# Designing a minibinder against ADP-ribose pyrophosphatase

The target is ADP-ribose pyrophosphatase from Actinomycetes.

Target sequence: MSADEPRWRWLSTREVHRGRVRIDADEVELPGGARTVYEVDRSAPFSVSTLVVLGGDVVLARQYRYPIDRWILDLPGGAGDPGEAPADAARRELEEELGLVADELTPLHVFAMNPGRSVWKTHVFLATAVRRGHAATDDPAEQVRSVRLPLAELDRLIAEGEILDSALLVARTMAAAKGLLPPVGI

Starting binder sequence: KRKVPLIDLVTFFYLKKSDDDIFGDSDDFDEEEYYEEGKRYLKERYGDDYDESDLLDFLESLK

Nothing here was measured: all structures and effects on binding are computed predictions.

## The two helices and their neighbors

Would alanine in place of Pro5, histidine in place of Ser18 and glutamine in place of Arg45 hurt the binder's hold on the target?

Result: No, together they should help. On the first helix, His18 rests against target Arg148, whereas serine touched target Val147 and hydrogen-bonded to the Arg148 backbone. On the second, Gln45 gains contact with target Trp71, and losing a positive charge may suit this arginine-rich surface. Ala5, like proline, only grazes the target. Binder Asp8 gains a salt bridge to target Arg62, while binder Asp19 loses one to Arg145. This variant becomes the parent sequence for further substitutions.

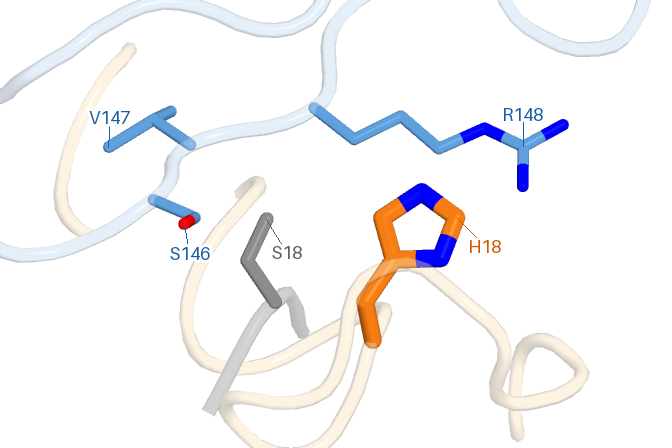
Histidine in place of Ser18 near target Val147 and Arg148, with the old side chain gray, the new one orange and target residues blue. In every panel, a dashed line is a polar contact in that particular model; a bond that most other predictions lack is treated as absent in the text.

Are phenylalanine in place of Leu6 and glutamate in place of Gln45 deleterious to binding?

Result: Yes, they are predicted to be deleterious. Phe6 keeps leucine's contacts with target Arg156, Leu157, Glu160 and Glu162. Glu45 trades contact with target Trp71 for a salt bridge to Arg62, perhaps a poor exchange. The parent sequence stays.

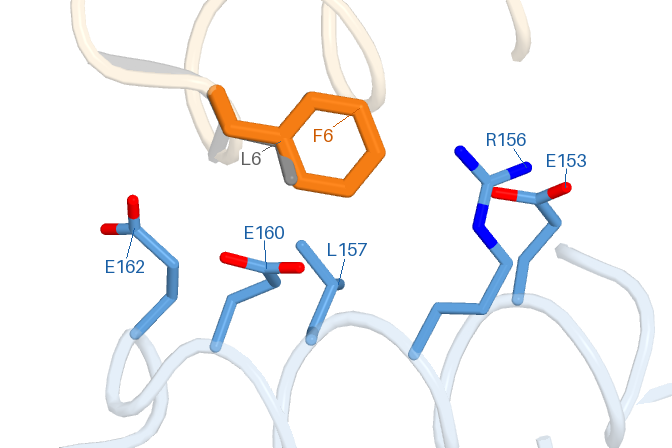
Phenylalanine in place of Leu6, beside target Arg156, Leu157, Glu160 and Glu162.

How is binding affected by phenylalanine in place of Leu6, asparagine in place of Thr11 and valine in place of Ile22?

Result: Very negatively, by prediction, with no reliable bound arrangement. In the parent sequence, Thr11 meets target Arg62, and the loop's Ile22 nestles among target Leu54, Val59, Leu100, Ser146 and Arg148. Valine may fit this largely nonpolar patch less well, but the blame cannot be divided.

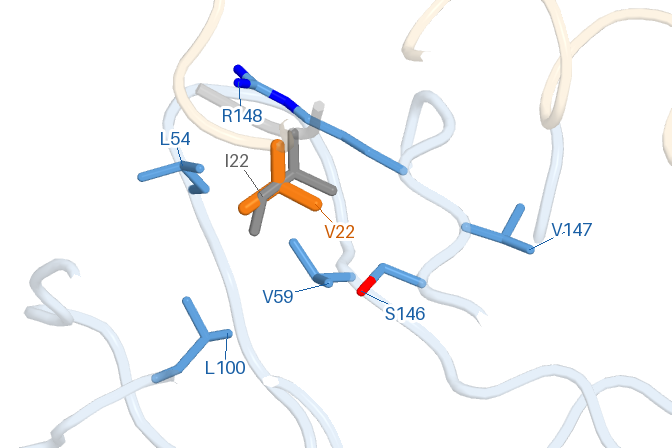
Valine in place of Ile22, among target Leu54, Val59, Leu100 and Arg148.

Do tryptophan in place of Thr11 and tryptophan in place of Tyr41 make the association less stable?

Result: Yes, the modelled association is less stable. Trp11 reaches beyond target Arg62 to Leu73, Arg145 and Val147, but Trp41 loses tyrosine's faint contacts and binder Ile22 leaves target Ser146. The bulky rings may shift how the binder sits. The parent sequence is kept.

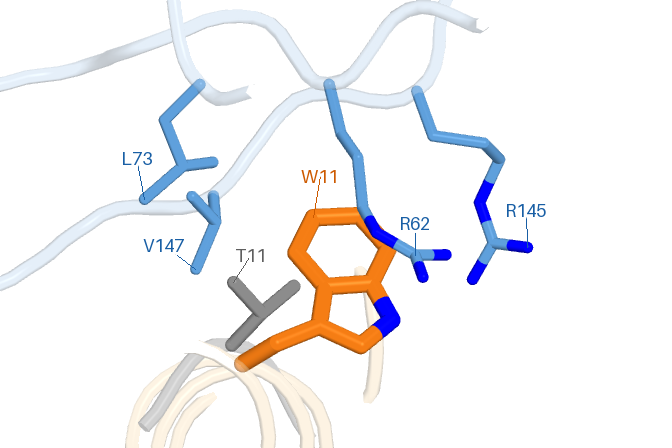
Tryptophan in place of Thr11, with target Arg62, Leu73, Arg145 and Val147.

## The loop between the helices

Would glycine in place of Asp8 and glutamine in place of Asp20 hurt binding?

Result: Yes, they are predicted to hurt badly, leaving the binder's placement uncertain. The aspartates form salt bridges with target Arg62 and Arg145, respectively, which neutral replacements cannot make. Glycine may also loosen the first helix.

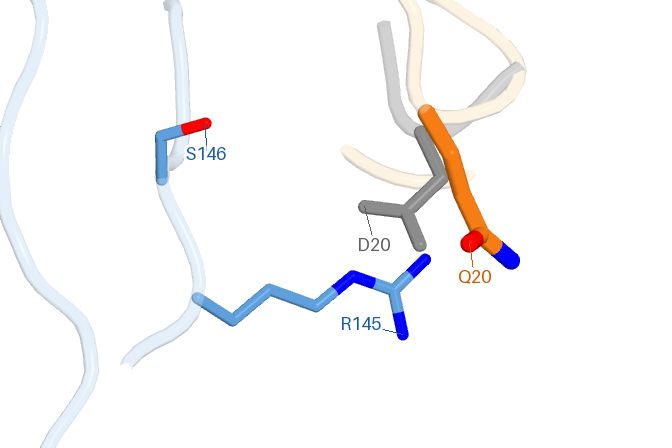
Glutamine in place of Asp20, near target Arg145 and Ser146.

Are glutamate in place of Ile22 and tryptophan in place of Tyr41 deleterious?

Result: Yes, severely so in the prediction. Trp41 touches target Arg62 this time, but Glu22 loses all of isoleucine's contacts, including its backbone hydrogen bond to target Arg148. Binder Asp8 and Asp21 lose their salt bridges too. A charge is probably costly to bury among the target's leucines and valine.

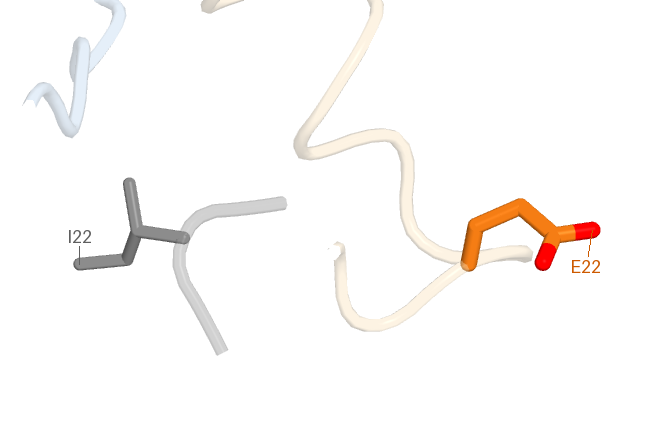
Glutamate in place of Ile22, with the old binder laid onto the new pose and no target residue close enough to draw.

How is binding affected by valine in place of Ile7 and proline in place of Ile22?

Result: Positively, according to the prediction. Val7 keeps the contacts with target Leu73, Leu157 and Glu162 and adds a backbone hydrogen bond to Glu162. Pro22 touches less than isoleucine but retains target Val59, Ser146 and the backbone bond to Arg148. Its ring may hold the loop in a useful shape, though either substitution could supply the gain. Both enter the parent sequence.

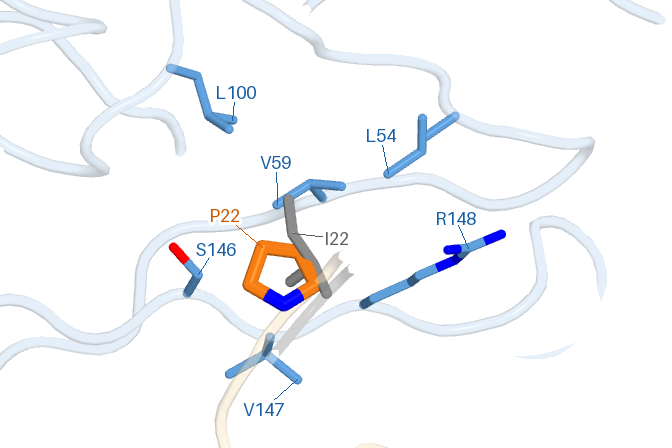
Proline in place of Ile22, with target Val59, Ser146 and Arg148.

## The first helix's face and the adjoining loop

Do lysine in place of Val7 and glycine in place of His18 make the association less stable?

Result: Yes, much less stable by prediction, and no dependable complex emerges. Lysine brings a charge to where valine meets target Leu73 and Leu157, while glycine removes the ring lying against target Arg148. Either could be responsible.

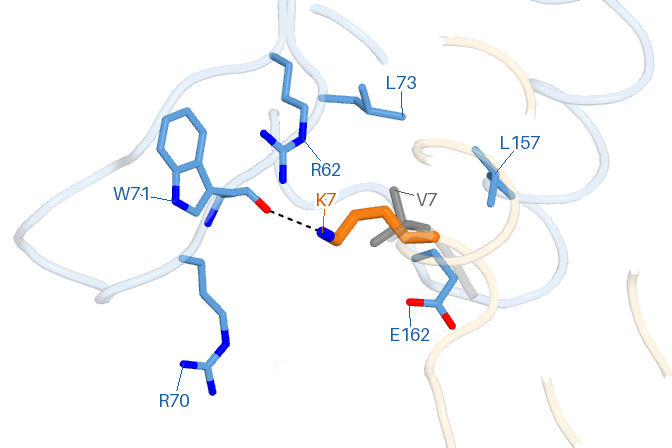
Lysine in place of Val7, near target Leu73, Leu157 and Glu162.

Would methionine in place of Val10 and phenylalanine in place of Leu15 hurt binding?

Result: Yes, they are expected to hurt. Met10 extends from target Leu157 to Glu153 and Arg156, and Phe15 adds target Arg62 to Arg145 and Val147. Meanwhile, binder Gln45 loses its hold on target Arg62 and Trp71. Extra bulk on the first helix may displace the second, and neither substitution is kept.

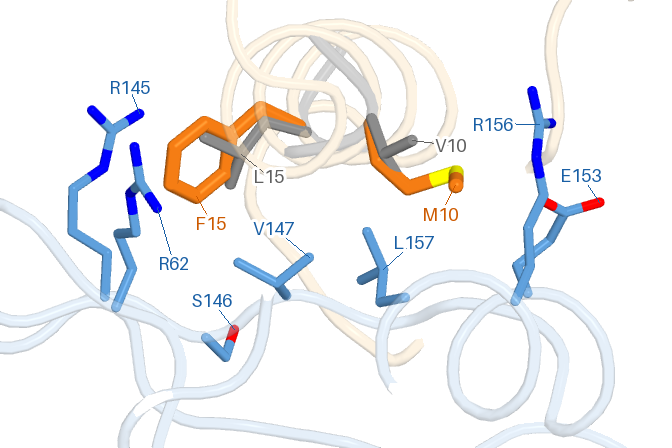
Phenylalanine in place of Leu15 and methionine in place of Val10, with target Arg62, Arg145, Val147 and Leu157.

Are arginine in place of Val10 and tryptophan in place of Phe23 deleterious?

Result: Yes, they are predicted to be highly deleterious, and the binder cannot be placed with confidence. Val10 rests on target Leu157, near Arg156, which could repel another arginine. Phe23 fits among target Leu54, Leu100, Arg131 and Arg132, where tryptophan may be too large.

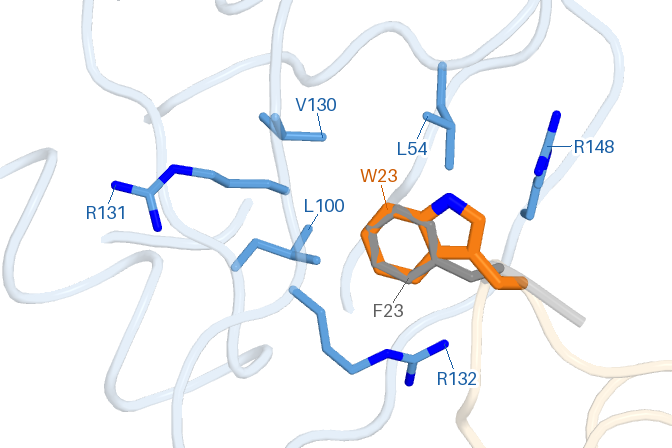
Tryptophan in place of Phe23, among target Leu54, Leu100, Arg131 and Arg132.

How is binding affected by alanine in place of Gly24, isoleucine in place of Glu31 and aspartate in place of Glu32?

Result: It isn't, really, in the prediction. Loop position 24 and second-helix positions 31 and 32 make no lasting target contact before or after, which probably explains the tolerance. Binder Pro22 gains a contact with target Arg148, but the parent sequence stays.

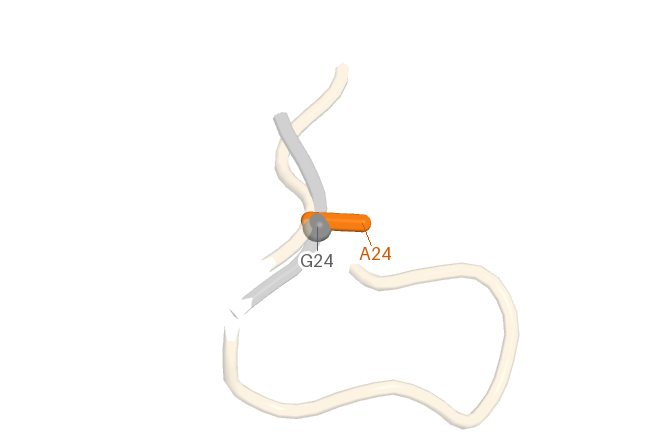
Alanine in place of Gly24, with no target residue near enough to draw.

Do serine in place of Val7 and glutamate in place of Asp21 make the association less stable?

Result: Yes, computed stability falls. Ser7 adds a hydrogen bond to target Glu162 but gives up Leu73 and Leu157, while Glu21 preserves the salt bridge to target Arg132. The new polar bond probably does not repay the lost hydrophobic contact, and the variant is set aside.

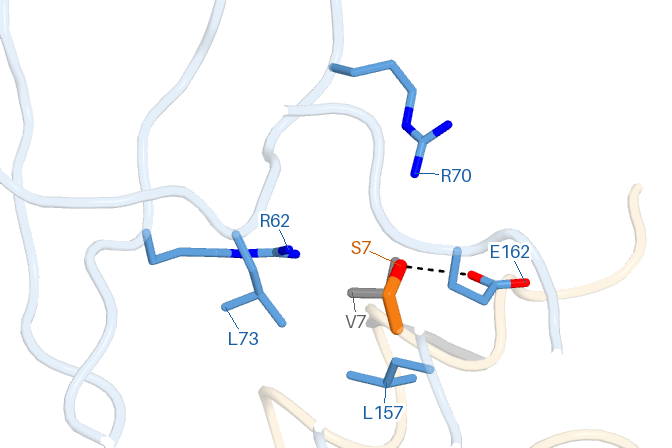
Serine in place of Val7, beside target Leu73, Leu157 and Glu162.

Would alanine in place of Val7, arginine in place of Tyr14 and proline in place of Tyr41 hurt binding?

Result: Yes, they should hurt greatly, and no convincing bound structure appears. Alanine offers less surface to the target's leucines. Arginine replaces the ring covering target Leu149, Pro150 and Glu153. Proline removes a hydrogen bond to target Arg62 and may kink the second helix. Any of these could contribute.

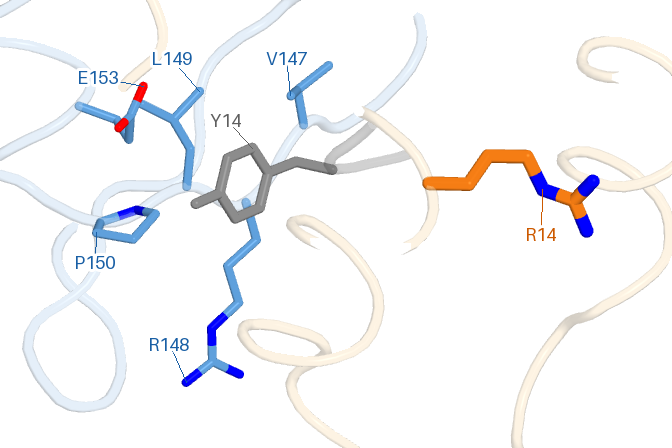
Arginine in place of Tyr14 near target Leu149, Pro150 and Glu153, with the variant laid onto the earlier design's pose.

Are glutamine in place of Pro22 and histidine in place of Phe23 deleterious?

Result: Yes, strongly deleterious by prediction. Both positions lose steady contact with the target, and binder Asp20 and Asp21 lose their salt bridges to target Arg145 and Arg132. The more polar pair seems unable to anchor the loop on the nonpolar patch.

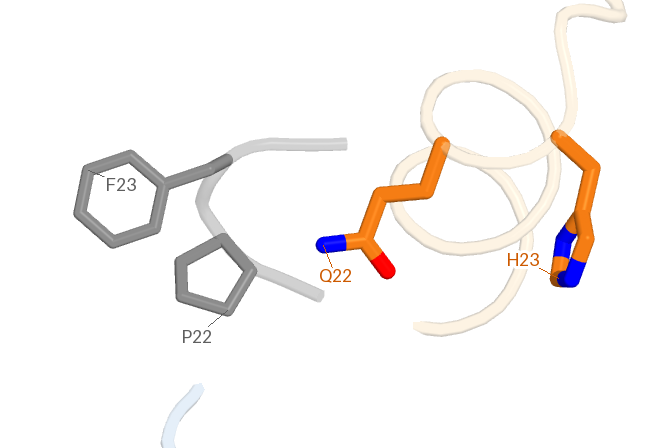
Histidine in place of Phe23 and glutamine in place of Pro22, with the old binder laid onto the new pose and no target residue within drawing range.

## The second helix and the loop

How is binding affected by glutamate in place of Arg40 and phenylalanine in place of Tyr41?

Result: Positively, in the model. Phe41 lies against target Arg62 instead of hydrogen-bonding to it. That arginine now pairs with binder Glu44, while binder Asp8 switches to target Arg70 and binder Thr11 gains Val147. Position 40 makes no steady contact either way, though a negative charge may complement the target's arginines from a distance. The pair joins the parent sequence.

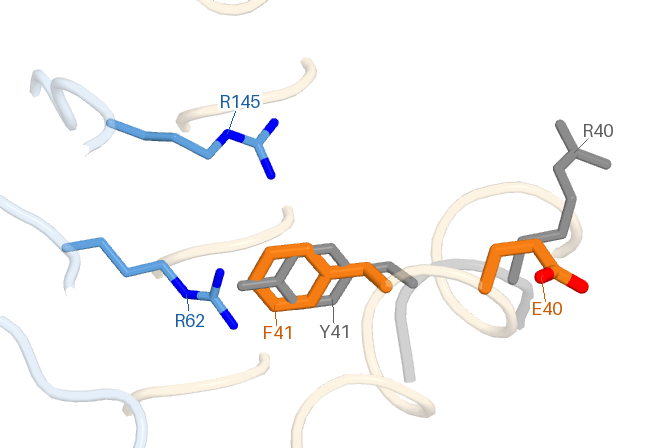
Phenylalanine in place of Tyr41 and glutamate in place of Arg40, with target Arg62 and Arg145.

Do glutamate in place of Asp21 and leucine in place of Phe23 make the association less stable?

Result: Yes, the predicted association is far less stable. Glu21 still pairs with target Arg132, but Leu23 no longer reaches target Leu54, and binder Glu44 loses its salt bridge. Leucine may underfill the pocket. However, Glu21 also appeared in the unfavorable Ser7 variant and may share the blame.

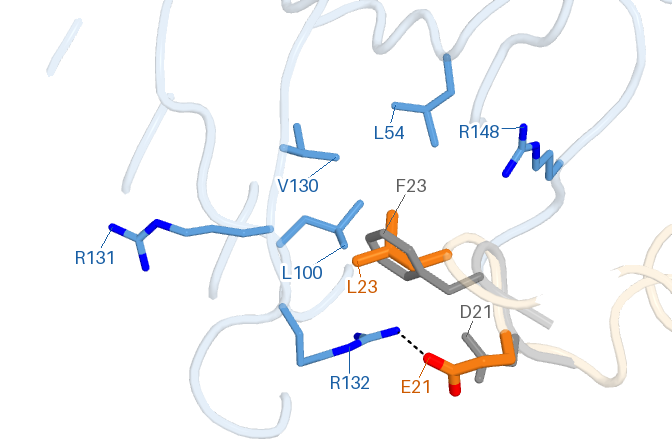
Leucine in place of Phe23 and glutamate in place of Asp21, with target Leu54, Leu100 and Arg132.

Would tyrosine in place of Phe23 and aspartate in place of Glu44 hurt binding?

Result: Yes, they are predicted to hurt a great deal. Tyr23 loses the pocket, perhaps because its hydroxyl is awkward to bury. Asp44 loses glutamate's salt bridge to target Arg62 and its contacts with Trp71, possibly for lack of reach. Even conservative substitutions can disrupt an interface.

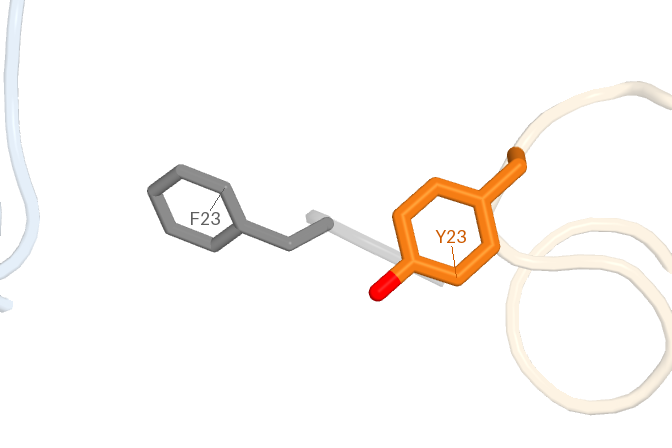
Tyrosine in place of Phe23, with the old binder laid onto the new pose and no target residue close enough to show.

Are serine in place of Asp8, valine in place of Phe23 and glutamate in place of Gln45 deleterious?

Result: Yes, the computed loss is large. Ser8 forfeits the salt bridge to target Arg70, and Val23 touches only target Arg132. Glu45 loses glutamine's hydrogen bonds to target Arg70 and the backbone of Asp69 and Trp71, perhaps because it lacks the amide's hydrogen donor. The parent sequence stays.

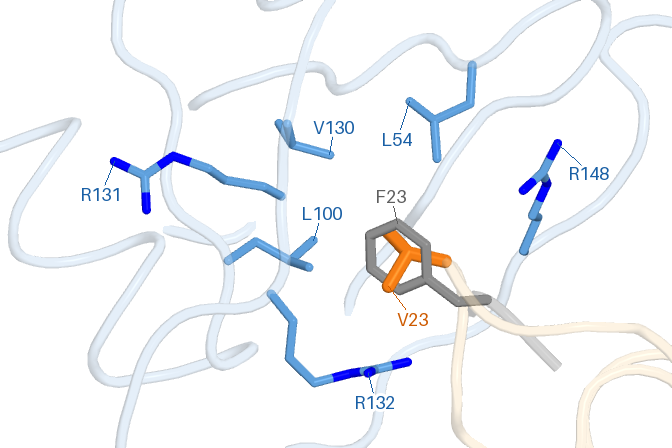
Valine in place of Phe23, with target Leu54, Leu100 and Arg132.

## What this target asks of a binder

The best design carries Ala5, Val7, His18, Pro22, Glu40, Phe41 and Gln45. It is predicted to bind far better than the starting binder, with a confidently modelled interface.

Final binder sequence: KRKVALVDLVTFFYLKKHDDDPFGDSDDFDEEEYYEEGKEFLKEQYGDDYDESDLLDFLESLK

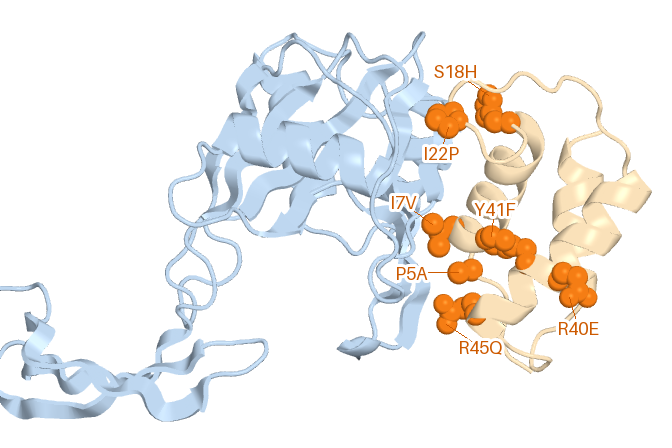
The whole final complex, with the target pale blue, the binder pale orange and side chains that differ from the start as orange spheres.

Because substitutions come in groups, the preference at any one position is an inference. On the binder's first helix, the predictions favor modest nonpolar side chains at 6, 7 and 10 against target Leu157, and at 15 against target Val147. Binder Thr11 meets target Arg62, and rings at 14 and 18 cover target Arg148 to Pro150.

In the loop, they favor proline at 22, with its backbone bonded to target Arg148, and phenylalanine at 23 against target Leu54 and Leu100. Around these nonpolar contacts, binder acids at 8, 20, 21 and 44 pair with target Arg70, Arg145, Arg132 and Arg62, respectively. On the second helix, phenylalanine at 41 suits target Arg62 and glutamine at 45 suits target Asp69 to Trp71.

The predictions argue against polar or charged side chains at binder positions 7 and 22, added bulk on the first helix, removing the paired acids, and replacing Phe23.